A tryptophan on a loop stands out at this site on archaemetzincin from Sulfolobaceae, the target of a 68-residue minibinder with two helices.

Target sequence: MTEMKILIVTLTYIEKSIIDEIVNNLSSYGLEVDILLDSRKYLPISAFNWERLQYDAEKVLSFLKSIHDFNYDSIIFLADSDGYIDGYNFVFGLTIDNFAIIFLHRLREEFYNRKPDLDLFMKRVVKEVTHEVGHTLGLSHCNTTGCVMNFSNSVEDVDKKQAKFCKNCAHKIEKLSKYLQQK

Starting binder: SPFKDPELTVRILQEQLAKYQVDLNKFQKEYAETVAAGLKESPKGKLLAKQIAFAQDAIVMLKENLAQ

All structures and outcomes here are computed predictions about the interface, not measurements. Each variant is made from, and compared with, the template, meaning the best design so far. Residues belong to the binder unless marked as the target's, as with that tryptophan, target W50.

Q: Does F27→Y reduce the binder's affinity for the target?

A: Yes, predicted affinity decreases. F27, on helix 1, rests against target W50. The added hydroxyl may suit this nonpolar contact poorly, but the variant cannot be placed reliably, so the cause is uncertain.

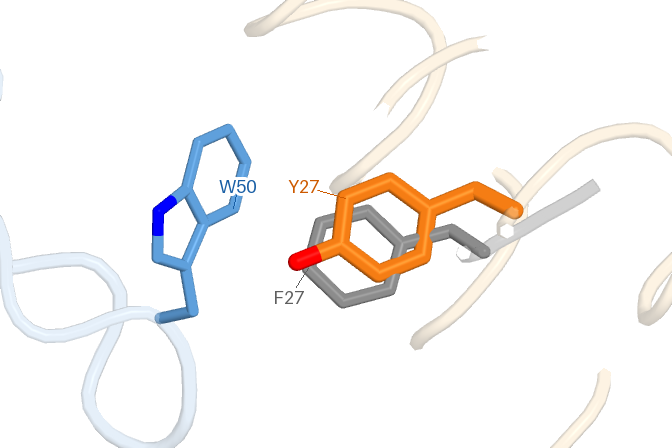
F27→Y beside target W50, with the old side chain gray, the new one orange and target residues blue. Dashes in these pictures mark polar contacts in a single prediction; the text follows the consensus of the predictions, so the two can differ.

Q: Would P2→W with Q51→V disrupt binding?

A: Yes, binding is predicted to weaken. In the template, loop residue P2 touches target I67, while Q51 on helix 2 lies against target W50 and hydrogen-bonds to its backbone. Valine's side chain cannot make that bond, though paired mutations and an uncertain pose leave the cause open.

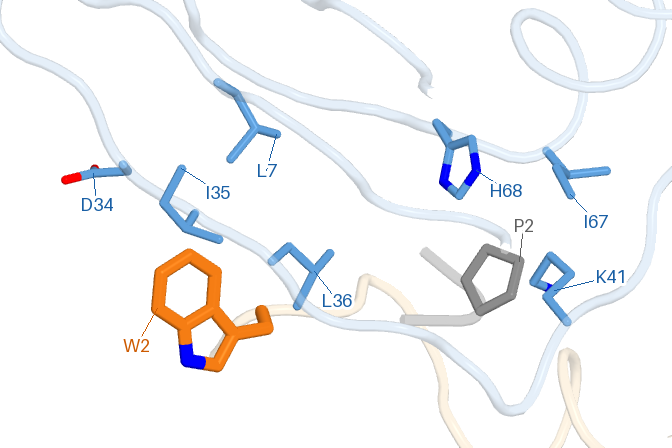
P2→W, overlaid on the template's pose, near target L36, K41, I67 and H68.

Q: How does L13→E fare against the template?

A: It is predicted to fare better and becomes the template. On helix 1, leucine lies against target R40 and K41, both positively charged. Glutamate forms a salt bridge with target R40 and touches target Y42. The charge pairing probably outweighs losses elsewhere, including N65's hydrogen bond to the target S39 backbone.

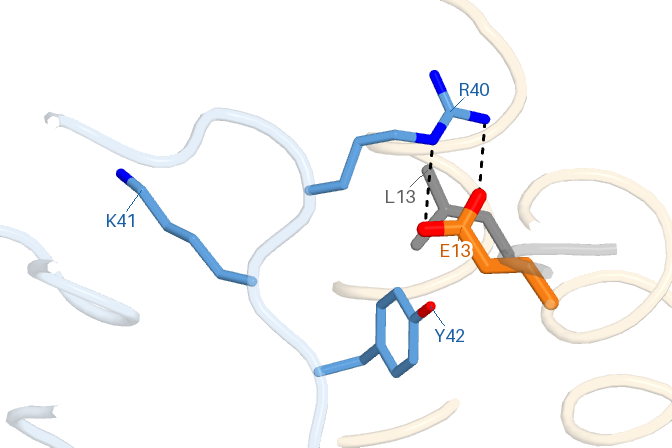
L13→E with target R40, K41 and Y42.

Q: Does Y20→Q with L62→Y bring about stronger binding?

A: No, modelled binding weakens sharply. Y20 spans target I45 and W50, whereas L62 has no steady contact in this template. Losing the ring at 20 is a plausible cause, but neither mutation is isolated and the variant's placement is unreliable.

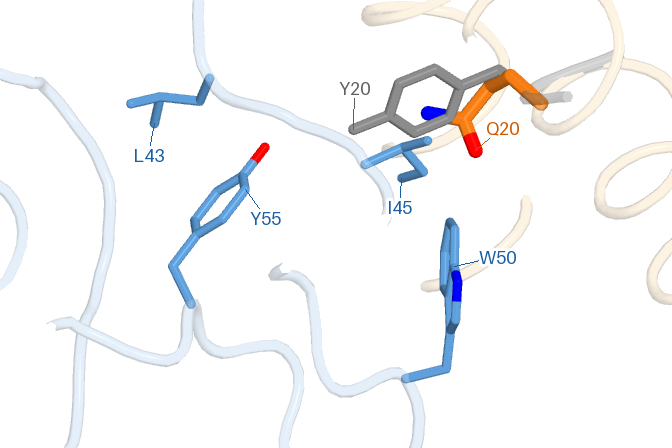
Y20→Q among target L43, I45, W50 and Y55.

Q: Does I12→Y with A58→Q reduce affinity?

A: No, predicted affinity rises greatly, and both mutations carry forward. Y12 keeps isoleucine's contact with target F63 and also reaches target Y42. Q58 only grazes target Y55, where alanine has no steady contact. Covering more aromatic surface may help, but the gain belongs to the pair.

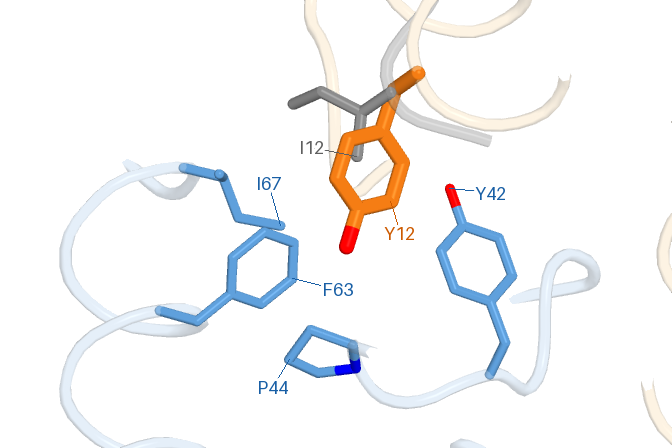
I12→Y with target Y42, P44, F63 and I67.

Q: Would Q51→W disrupt binding?

A: Yes, predicted binding suffers badly, and no dependable pose emerges. Glutamine both touches target W50 and bonds to its backbone; a bulky indole probably cannot reproduce that fit.

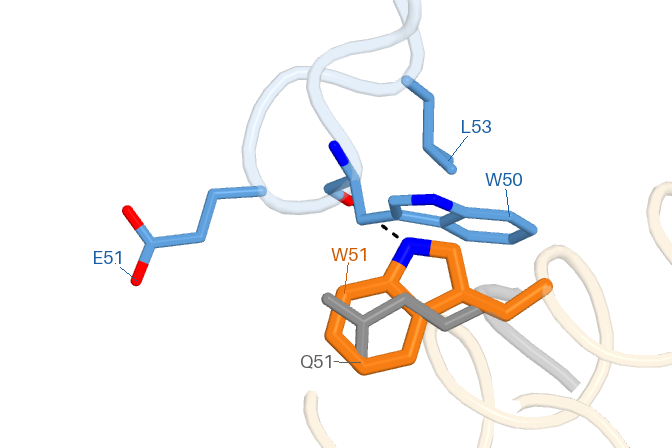
Q51→W near target W50, E51 and L53.

Q: How does Y12→M compare with the template?

A: It fares about equally in the prediction, so Y12 stays. Methionine keeps the contact with target F63 and trades target Y42 for target I67, while Q16 picks up target Y42 and other contacts. A long, flexible nonpolar side chain apparently can stand in for the ring.

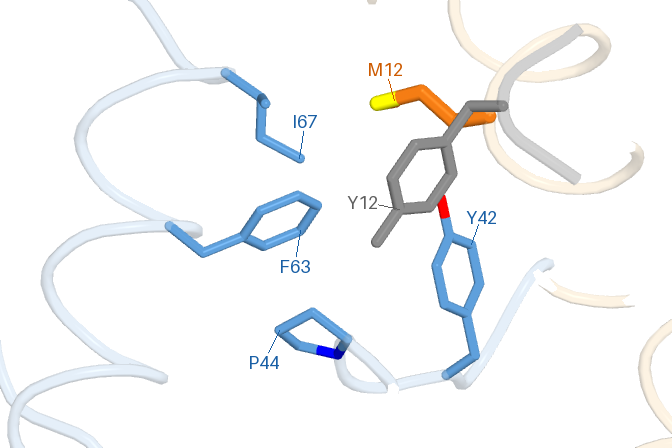
Y12→M with target Y42, P44, F63 and I67.

Q: Does Q16→D bring about stronger binding?

A: Yes, much stronger binding is predicted, and D16 joins the template. Glutamine only touches target I45. Aspartate keeps that contact, hydrogen-bonds to the same residue's backbone, and both touches and bonds to target Y42. Its short carboxylate seems well placed to accept these bonds. Elsewhere, K4 gains a backbone bond with target I67.

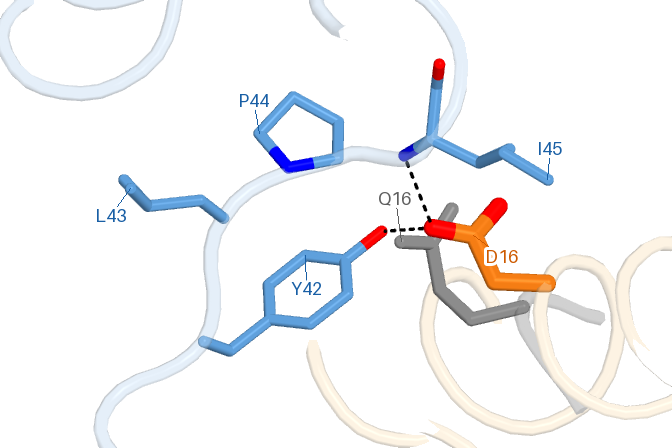
Q16→D beside target Y42, L43, P44 and I45.

Q: Does K4→R with L66→Q reduce affinity?

A: No, predicted affinity seems steady, and the template stands. R4 keeps the backbone bond with target I67 and adds a hydrogen bond to the target H68 backbone, without evident benefit. Either residue at 66 merely brushes target R40.

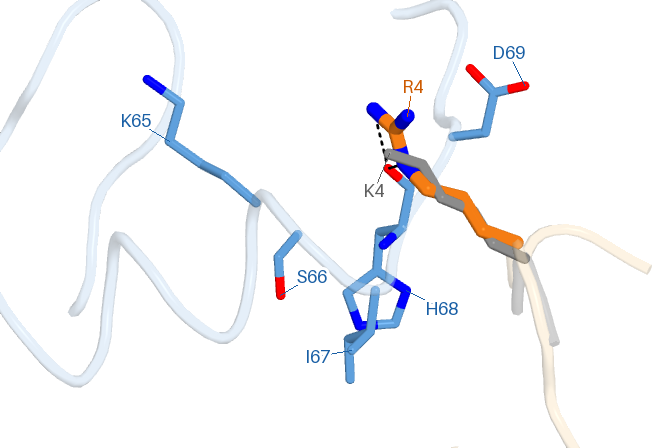
K4→R alongside target I67, H68 and D69.

Q: Would Q51→L with N65→W disrupt binding?

A: Yes, severe disruption is predicted. Q51 and N65 tie helix 2 to the target backbone at W50 and R40, respectively. Hydrophobic replacements could undo both ties, although the variant's pose is too uncertain to show this.

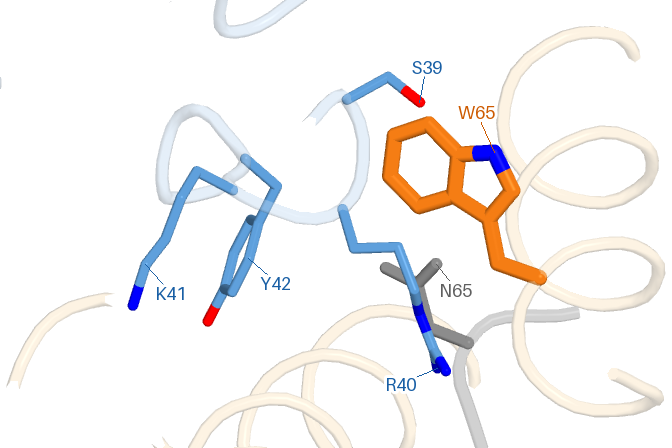
N65→W near target S39, R40, K41 and Y42.

Q: How does F27→W fare against the template?

A: It is predicted to fare far worse. Tryptophan still meets target W50, but D23 loses its contact with that residue. Since tyrosine also does worse here, the space may suit nothing larger or more polar than phenylalanine.

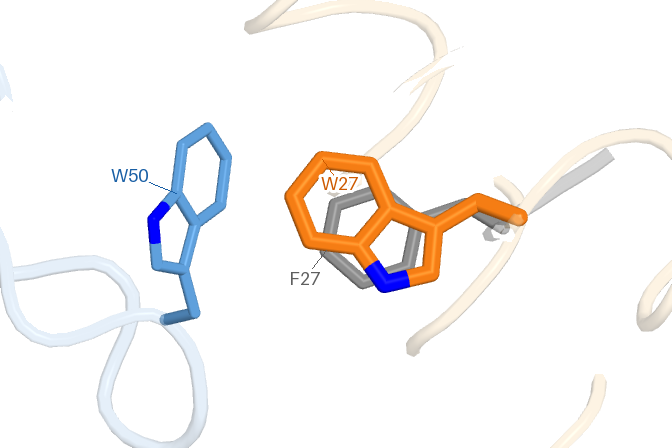
F27→W beside target W50.

Q: Does N25→A bring about stronger binding?

A: No, computed binding roughly matches the template, which is kept. Neither residue makes steady contact with the target from this helix 1 position, which probably explains the indifference.

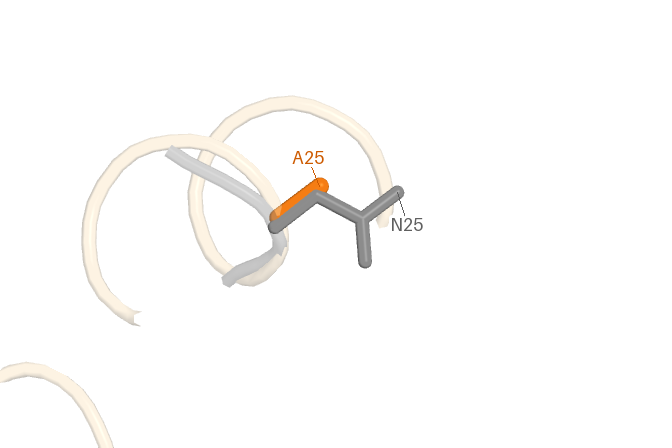
N25→A, with no target residue close enough to draw.

Q: Does Q51→Y with A55→V reduce affinity?

A: Yes, predicted affinity falls steeply. Both positions still touch target W50, and Y51 keeps the backbone bond while adding target L53. However, D23, L47 and F54 lose their contacts with target W50, L53 and Y55, respectively. The extra bulk may push these neighbours away, so the bond alone seems insufficient.

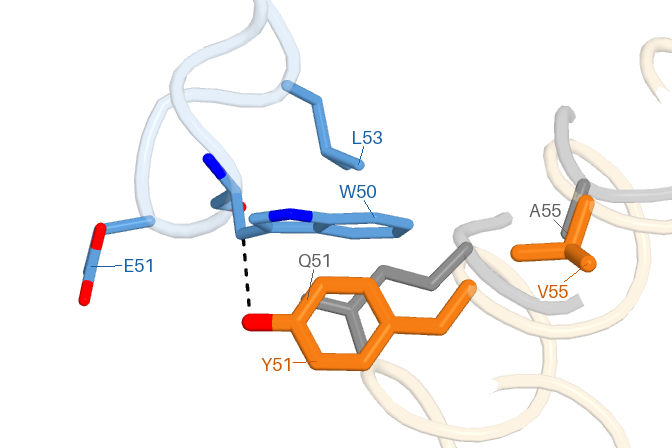
Q51→Y and A55→V with target W50, E51 and L53.

Q: Would Y12→T with E13→D disrupt binding?

A: Yes, modelled binding is much weaker. T12 touches target F63 but no longer target Y42. D13 keeps the salt bridge and bonds to target Y42, yet D16 loses its bond to that tyrosine, and N65 its bonds to target R40. The shorter pair may unsettle the surrounding polar network.

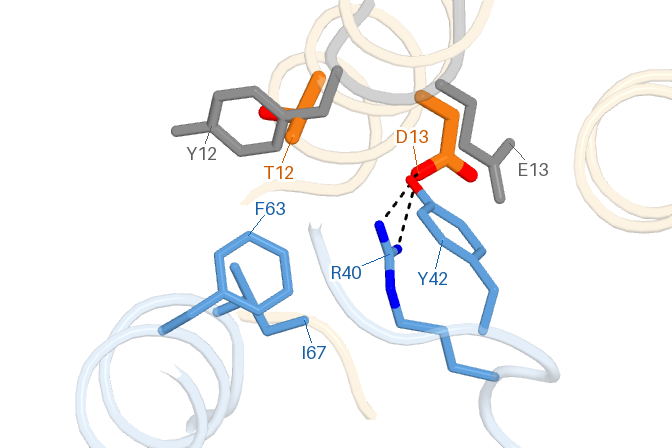
Y12→T and E13→D with target R40, Y42, F63 and I67.

Q: How does Y12→F with N65→D compare with the template?

A: It fares worse in the prediction. F12 retains the contacts with target Y42 and F63. D65 stays against target R40 but loses the bond to its backbone, perhaps because aspartate lacks asparagine's amide donor. The missing hydroxyl at 12 could also matter.

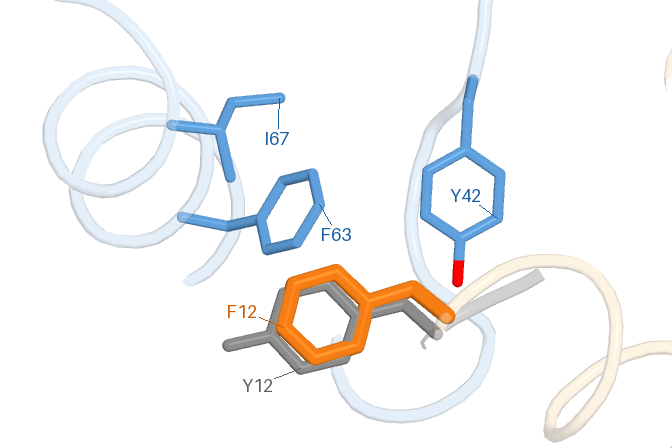
Y12→F with target Y42, F63 and I67.

Q: Does M61→Q with Q68→S bring about stronger binding?

A: No, predicted binding is about level, and neither mutation is kept. Position 61 exchanges contact with target K41 for a hydrogen bond to the target S39 backbone, possibly an even trade. Position 68 stays at the fringe, near target R40.

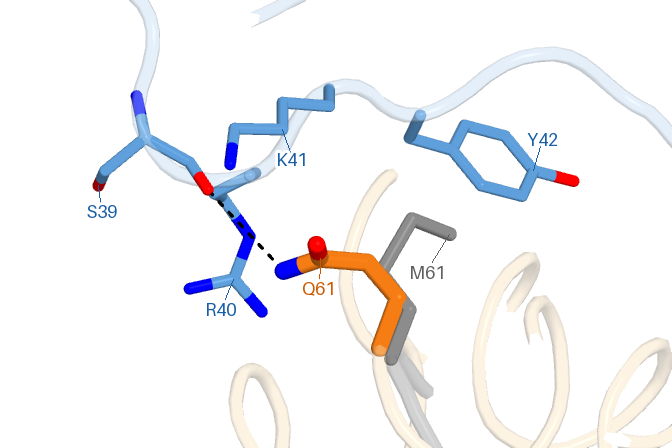
M61→Q near target S39, R40, K41 and Y42.

Q: Does D16→T with N65→L reduce affinity?

A: Yes, predicted affinity drops greatly. T16 still touches target I45, and L65 lies against target R40 and Y42, but both positions lose their hydrogen bonds. K4's backbone bond with target I67 also goes. Nonpolar contact seems a poor substitute, though each mutation's share is unknown.

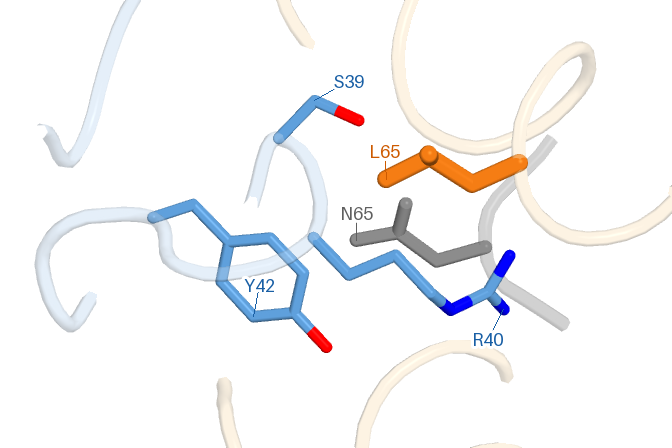
N65→L with target S39, R40 and Y42.

Q: Would Y20→R disrupt binding?

A: Yes, binding is expected to be far weaker. Arginine still reaches target I45 and W50, but K19 loses target I45 and M61 loses target K41. A flexible, charged side chain probably covers this hydrophobic patch less well than a ring.

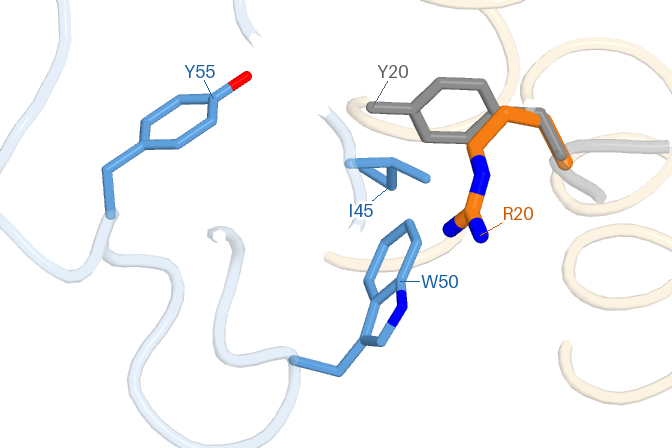
Y20→R with target I45, W50 and Y55.

The best design overall carries I12→Y, L13→E, Q16→D and A58→Q. It has a confidently modelled interface and is predicted to bind far better than the start.

Final binder: SPFKDPELTVRYEQEDLAKYQVDLNKFQKEYAETVAAGLKESPKGKLLAKQIAFAQDQIVMLKENLAQ

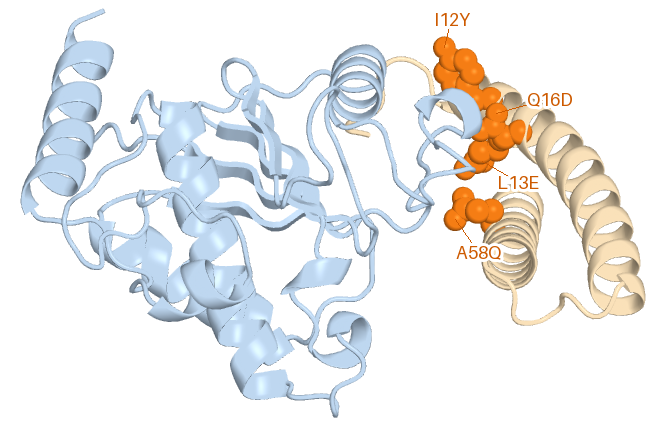
The final complex, with the target pale blue, the binder pale orange and side chains that differ from the start as orange spheres.

The predictions favor a binder that meets the target's R40 to I45 stretch with well-placed polar groups: glutamate at 13 for target R40, aspartate at 16 for target Y42 and the target I45 backbone, and probably asparagine at 65 for the target R40 backbone. Position 12 suits tyrosine or methionine against target F63.

Around target W50, they favor tyrosine at 20, phenylalanine at 27 and glutamine at 51, with F54 and A55 alongside. They disfavor extra bulk at 27 or 51, arginine at 20, and shortening 12 and 13 together. Positions 4, 25, 61, 66 and 68 appear to tolerate the mutations tried.